The binder, a nanobody, covers a patch of a bacterial toxin made of three features: an acidic stretch near the N-terminus, a hydrophobic helix face and the exposed edge of a strand.

Target: MVKWDDFTPYDFEYDFEKDKLAEHGVSFNESVECFFSNYQIRRNKSYNDRYQLIGQSYSGRKLKIIFQLKPNNVVRIITGWQI

Starting binder: EVQLVESGGGLVQAGGSLRLFCAASGFPVNTLLMAWLRQAPGKRREWVAYITPDGTIKYADSVRDRFTISRDNAKNTVSLQMNSLKPEDTAIYFCAAITSSYDDSGGIYYRKIHWGQGTQVTVSS

Predicted starting complex, target first:
């Protein structure tokens, strides 16, 4: 069970070869910026080990980010898109 | 209203030390997750250290054993002692307080991050 009160990601991982964010016109840096915004998190309906974050990039884009939480507060970003 | 004010930044030679302070108002510092983050020129903001209300402390690998986060509940401050400073530690350092709430009906965690203005740390070679 994830204790979101302690959620402070130190590192972000991402598959730059697949680069699924780019399919939606989102950069990796924008996806990371969302974790430093006022955001919402909920469990992904399709996968137990994935979560959805709704936040903002520094430029103000409202984004939905799909991520996995790994040990030691590492966030693996899977994909995302503007909403 | 939550307010955070950082101080203690400055210019220091490599190998030196600085102590940063974050003065908080509007809440007791031992009731929220308190953190230090930094942003170097041309780089994204990164976590440096945090302390939870119950006293659990974590550090980024790059600063482990060199930096110490601490909390003074009587003065309502959080500090960051930075030793053995390196040029790569050059950044704007931010104090942050994180609030969370949980909406059982939607299964949604809401997070709000309250930021200070930042204090510049410059480490010369």
């Amino acid at each position: 069970m994830v204790k979101w009160d302690d959620f402070t990601p130190y590192d972000f991982e991402y598959d730059f070869e697949k680069d699924k964010l780019a399919e939606h016109g989102v950069s990796f840096n924008e996806s990371v910026e969302c974790f430093f915004s006022n955001y919402q998190i909920r469990r992904n309906k399709s996968y137990n080990d994935r979560y959805q974050l709704i936040g903002q990039s520094y430029s103000g884009r409202k984004l939905k980010i799909i991520f996995q939480l790994k040990p030691n507060n590492v966030v693996r970003i899977i994909t995302g898109w503007q909403i | 209203e939550v307010q955070l004010v950082e101080s203690g930044g400055g210019l220091v030679q490599a190998g030196g030390s600085l102590r940063l302070f974050c003065a908080a108002s509007g809440f007791p510092v031992n009731t929220l997750l308190m953190a230090w983050l930094r942003q170097a020129p041309g780089k994204r903001r990164e976590w440096v250290a945090y302390i939870t209300p119950d006293g659990t402390i974590k550090y980024a690998d790059s600063v482990r054993d060199r930096f110490t986060i601490s909390r003074d509940n009587a003065k309502n401050t959080v500090s960051l002692q930075m030793n053995s400073l390196k040029p790569e530690d050059t950044a704007i350092y931010f104090c942050a307080a994180i609030t969370s709430s949980y909406d059982d009906s939607g299964g949604i965690y809401y997070r709000k991050i309250h930021w200070g203005q930042g204090t510049q740390v410059t480490v010369s070679s």

All structures and binding effects here are computed predictions, not measurements. Numbering is sequential along each chain and follows no antibody scheme.

At the start, the binder's CDR3 pairs backbone to backbone with target Tyr39 and Ile41, while binder Leu37, Trp47, Ile113 and Trp115 gather around target Phe36. Each round makes a change to the reference, meaning the best design so far.

## Round 1: position 111

p.Arg111Glu on the binder: predicted binding is far down against the reference. In CDR3, Arg111 hydrogen-bonds to the backbone of target Trp4 and Phe7 and lies against Tyr39. The glutamate variant yields no reliable pose, plausibly because a carboxylate cannot donate hydrogen bonds to backbone carbonyls.

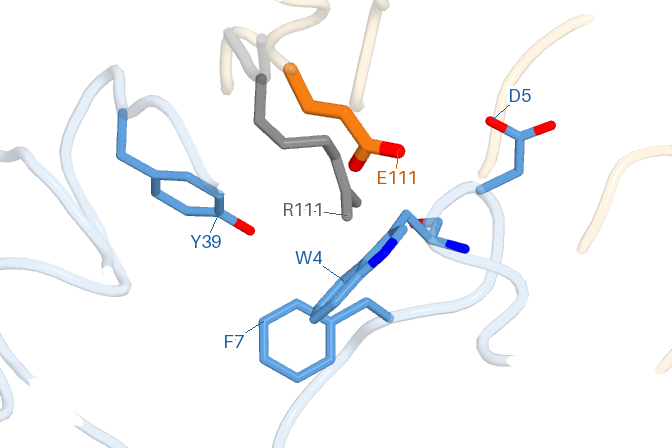
p.Arg111Glu laid onto the reference pose, with the old side chain gray, the new one orange, and target Trp4, Asp5, Phe7 and Tyr39 blue. Each close-up shows one of several predicted models, with close polar atoms joined by dashes; the text goes by what most predictions agree on, which may be fewer bonds.

## Round 2: position 100

The predicted outcome of p.Ser100Arg for target engagement is a large loss. Ser100 in CDR3 only grazes target Asp5, and with arginine the binder cannot be placed with confidence. Despite the acidic surface nearby, the long, charged side chain may fit poorly here.

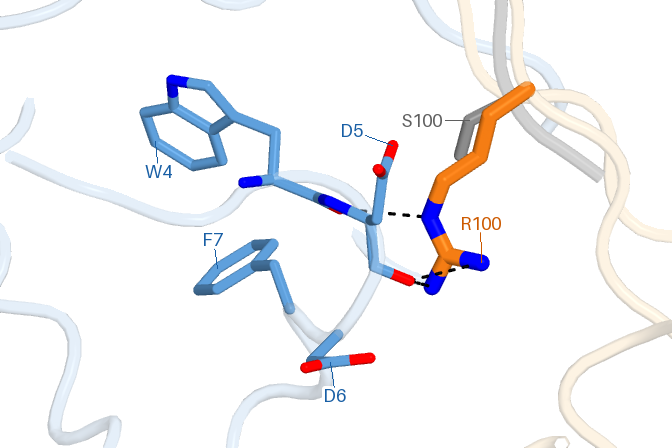
p.Ser100Arg beside target Trp4, Asp5, Asp6 and Phe7.

## Round 3: position 109

The binder is modified through p.Tyr109Phe, and its predicted affinity rises. This CDR3 residue keeps its contact with target Trp4 and its backbone pairing with Ile41, and now also rests against Tyr39 and Ile41. Without the hydroxyl, the ring probably settles better among these hydrophobic groups. The change is carried forward.

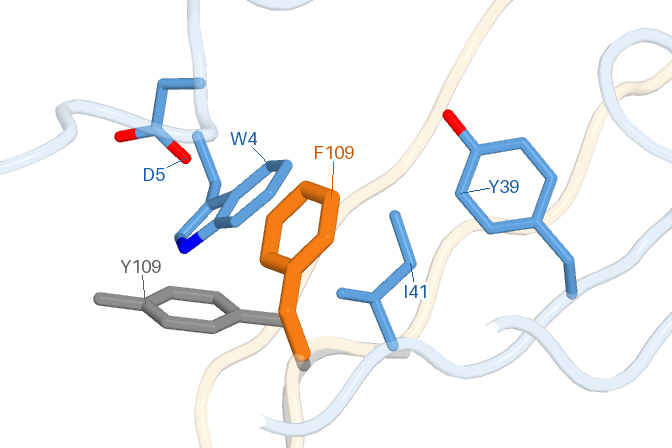
p.Tyr109Phe among target Trp4, Asp5, Tyr39 and Ile41.

## Round 4: position 33

Here's the takeaway for p.Leu33Arg: modelled binding improves. Leu33 in CDR1, which initially lies against target Asp6 and Thr8, only brushes Asp5 in the current reference. Arginine hydrogen-bonds to the Asp5 backbone, and its charge likely suits this acidic stretch. The variant becomes the reference.

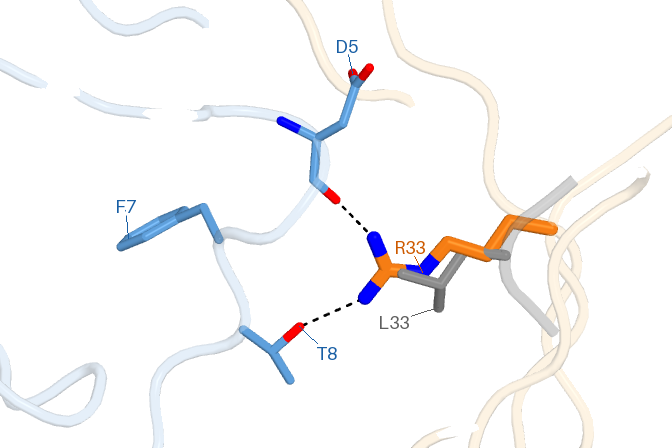
p.Leu33Arg near target Asp5, Phe7 and Thr8.

## Round 5: position 109

With p.Phe109Asp applied, binding is expected to be greatly reduced. The phenyl ring nestles against target Trp4, Tyr39 and Ile41, whereas aspartate leaves no dependable model of the complex. A small, charged group is presumably ill suited to these hydrophobic neighbors.

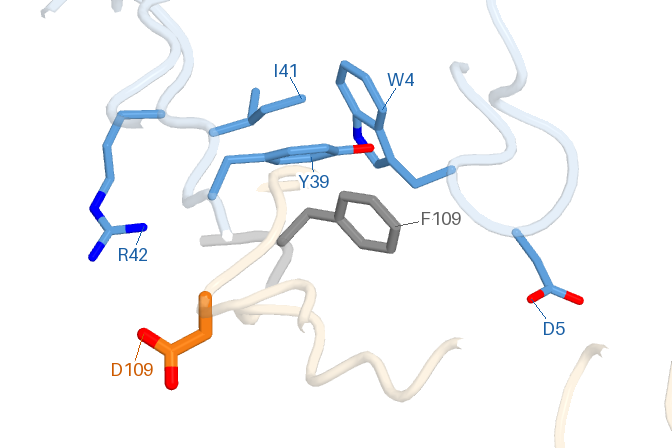
p.Phe109Asp with target Trp4, Asp5, Tyr39, Ile41 and Arg42.

## Round 6: position 111

Variant p.Arg111Ser is modelled as a severely compromised binder. Serine keeps the backbone pairing and packing with target Tyr39 but loses arginine's side-chain hydrogen bonds to Asp5, Phe7 and Tyr39. Elsewhere, binder Arg45 leaves target Phe36, and binder Arg33 gains a bond to the target's Phe7 backbone, apparently too little to compensate.

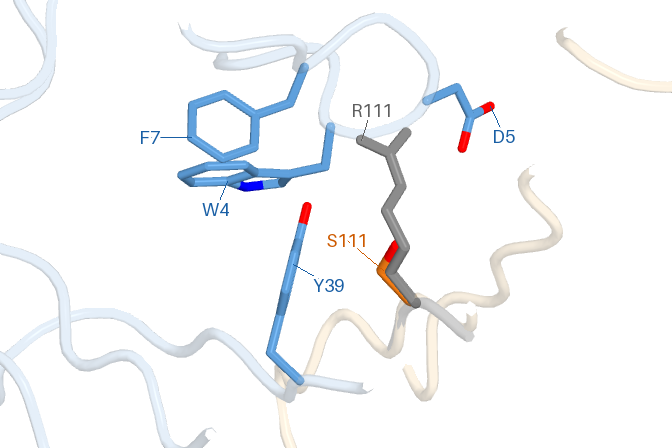
p.Arg111Ser with target Trp4, Asp5, Phe7 and Tyr39.

## Round 7: position 107

p.Gly107Glu on the binder: computed binding is up against the reference. Both residues merely skim target Ile41, Arg42 and Arg43, so direct contacts do not explain the gain. Glutamate might benefit from those arginines at a distance or steady CDR3, where Tyr102 gains a hydrogen bond to the target's Trp4 backbone. The change is kept.

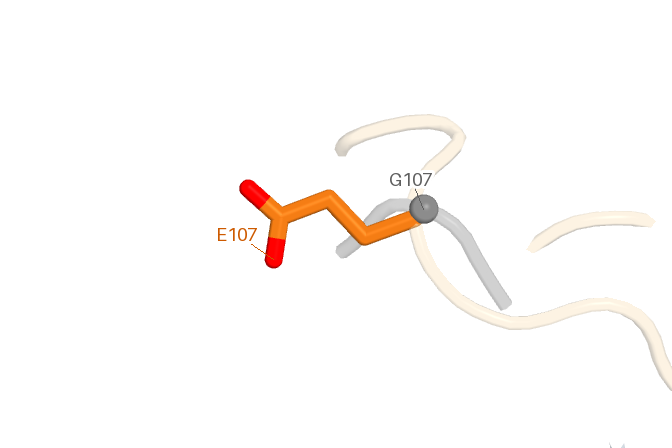
p.Gly107Glu, with no target residue close enough to draw.

## Round 8: position 33

For p.Arg33Ile, the predicted outcome is a large loss of engagement. In this reference, Arg33 bonds to the backbone of target Asp5 and forms a salt bridge with Asp6. Isoleucine can do neither and scarcely reaches Asp5, which likely accounts for the drop.

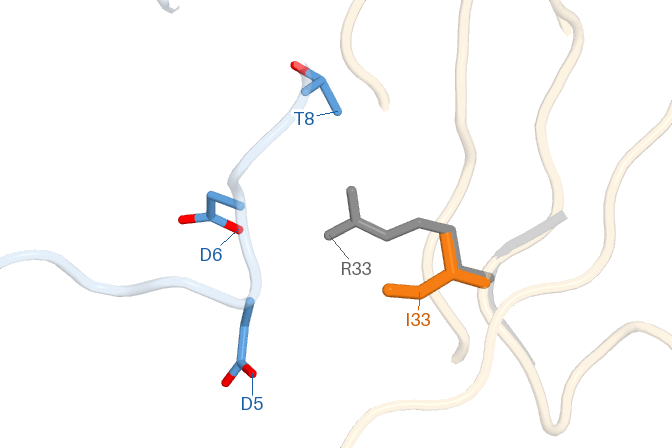
p.Arg33Ile near target Asp5, Asp6 and Thr8.

## Round 9: position 30

The binder is modified through p.Asn30Ser, and its computed affinity holds about steady. Neither residue makes lasting contact with the target from this CDR1 position. The reference keeps Asn30.

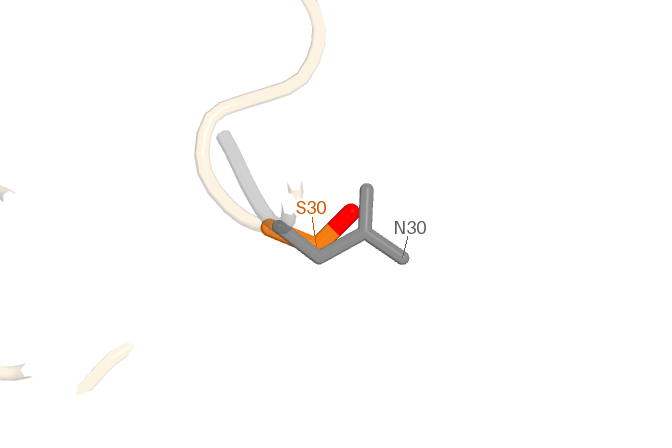
p.Asn30Ser, with no target residue near enough to show.

## Round 10: position 33

Here's the takeaway for p.Arg33Glu: predicted binding deteriorates sharply. Glutamate finds a hydrogen bond to target Thr8 but gives up the Asp5 bond and the Asp6 salt bridge. Its negative charge is probably also repelled by both aspartates.

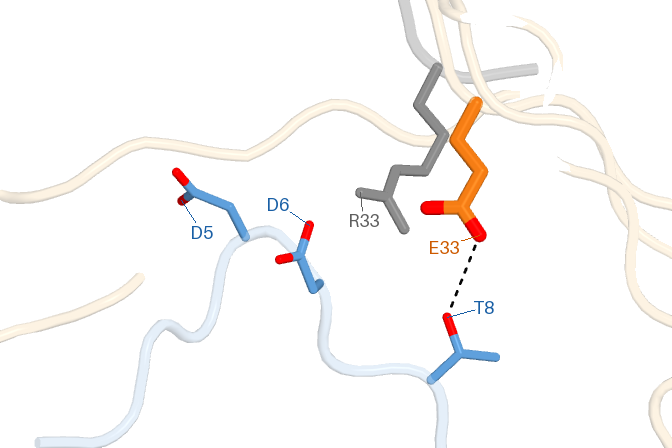
p.Arg33Glu near target Asp5, Asp6 and Thr8.

## Round 11: position 100

With p.Ser100Gln applied, binding is expected to be roughly maintained. A glancing contact with target Asp5 becomes a hydrogen bond to its backbone, without evident benefit, so Ser100 stays. The position thus seems to accept a longer neutral side chain, though not arginine.

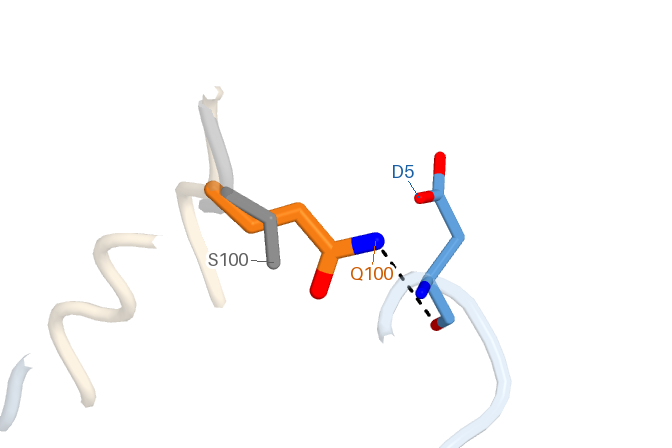
p.Ser100Gln beside target Asp5.

## Round 12: position 111

Variant p.Arg111Ala is predicted to be a badly compromised binder. Like serine, alanine preserves the backbone pairing and packing with target Tyr39, but the side-chain bonds to Trp4, Asp5, Phe7 and Tyr39 vanish. All three replacements point to the guanidinium group as the part that matters.

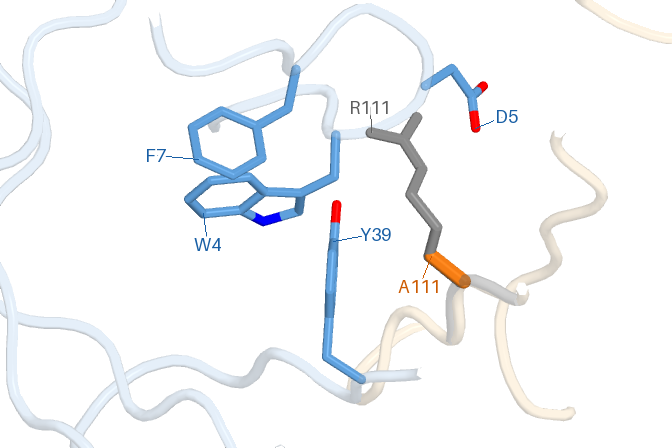
p.Arg111Ala with target Trp4, Asp5, Phe7 and Tyr39.

## Round 13: position 109

p.Phe109Tyr on the binder: modelled binding is down against the reference. Tyrosine retains the ring's contacts and adds hydrogen bonds to target Asp5 and the Trp4 backbone, while binder Ser100 also bonds to Asp5. The contacts alone do not explain the loss, but it agrees with round 3. Stripping water from the hydroxyl may cost more than these bonds repay.

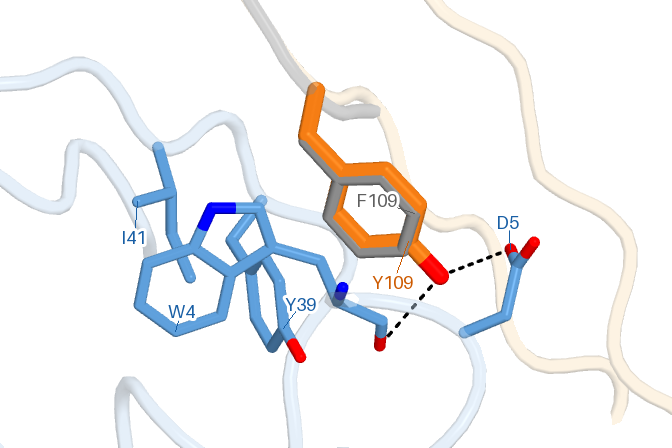
p.Phe109Tyr among target Trp4, Asp5, Tyr39 and Ile41.

## Round 14: position 50

The computed outcome of p.Tyr50His for target engagement is essentially no change. In CDR2, histidine loosens tyrosine's contact with target Thr8, while binder Lys58 comes to rest on target Tyr10. The two shifts may offset each other, and the reference keeps Tyr50.

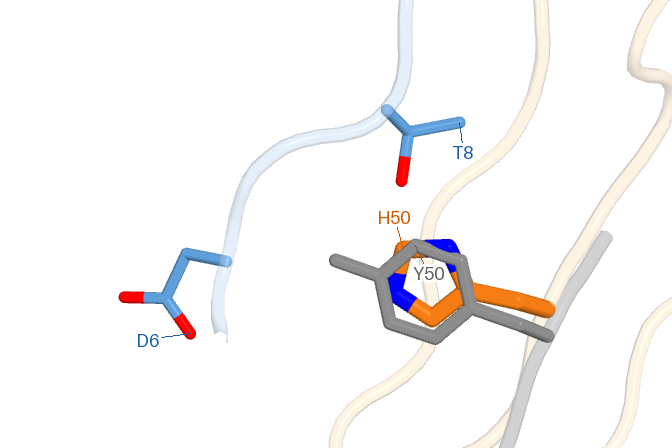
p.Tyr50His near target Asp6 and Thr8.

## Round 15: position 107

The binder is modified through p.Glu107Asp, and its predicted affinity stays about level. Aspartate remains just as peripheral to target Ile41, Arg42 and Arg43, suggesting that charge, or simply replacing a flexible glycine, matters more than reach. Glu107 stays.

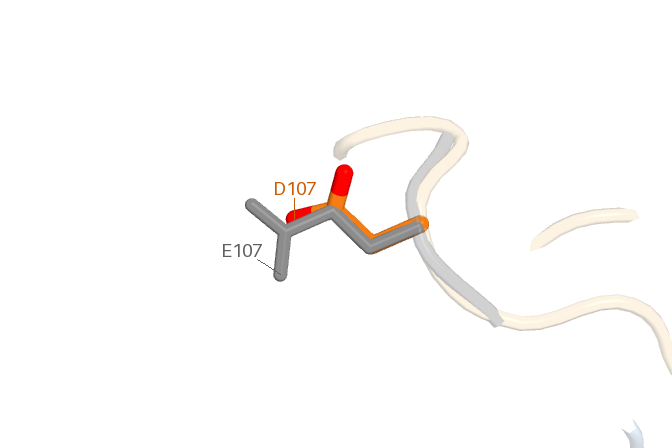
p.Glu107Asp, with no target residue close enough to draw.

## Round 16: position 109

Here's the takeaway for p.Phe109Ile: modelled binding deteriorates greatly. Isoleucine touches target Trp4 and Ile41 and keeps the backbone pairing, but no longer meets Asp5 or Tyr39. Binder Tyr102 also loses its hold on target Trp4, and binder Arg111 its bond to the Asp5 backbone. The flat ring therefore seems to organize its neighbors in a way a branched side chain cannot.

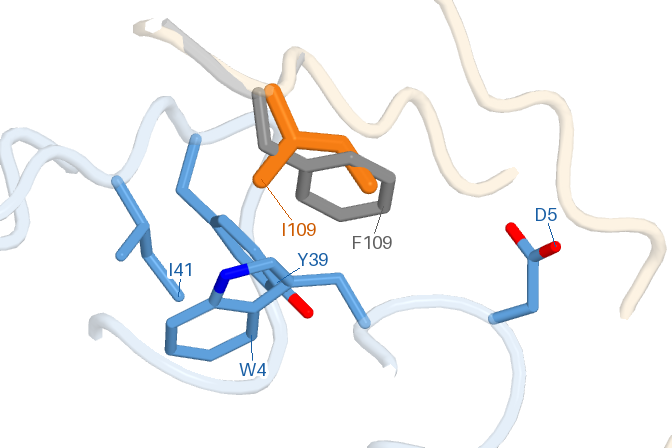
p.Phe109Ile among target Trp4, Asp5, Tyr39 and Ile41.

## The resulting design

The best design overall carries p.Leu33Arg/p.Gly107Glu/p.Tyr109Phe. It is predicted to bind far better than the start, and its interface is modelled with confidence.

Final binder: EVQLVESGGGLVQAGGSLRLFCAASGFPVNTLRMAWLRQAPGKRREWVAYITPDGTIKYADSVRDRFTISRDNAKNTVSLQMNSLKPEDTAIYFCAAITSSYDDSGEIFYRKIHWGQGTQVTVSS

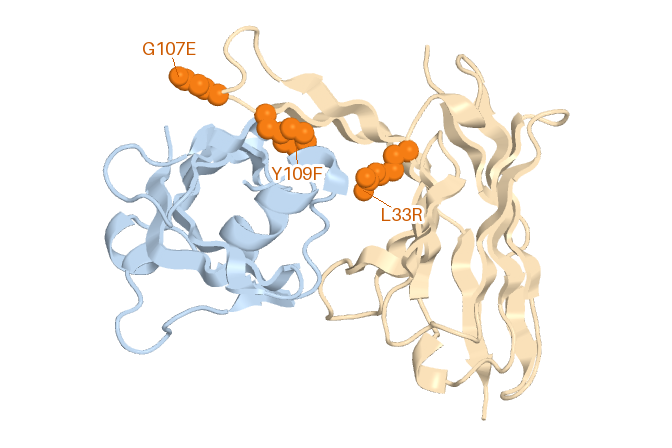
The whole final complex, with the target pale blue, the binder pale orange and the side chains that differ from the start as orange spheres.

## What this target wants

The predictions favor a CDR3 that pairs with the target strand at Tyr39 and Ile41 while its side chains engage the N-terminal stretch. That calls for arginine at binder position 111, donating hydrogen bonds to the target backbone, and phenylalanine at 109, lying against target Trp4 and Tyr39. In CDR1, arginine at 33 best complements target Asp5 and Asp6. At binder position 107, glutamate is preferred to glycine, and aspartate serves about equally. The binder's hydrophobic cluster around target Phe36 is present in both the starting and final designs, though no round tests it.

The modest changes tried at binder positions 30, 50 and 100 make little predicted difference. The predictions argue against arginine at 100, an acidic or aliphatic residue at 33, a small or acidic one at 111, and removing or hydroxylating the ring at 109, even when that adds hydrogen bonds.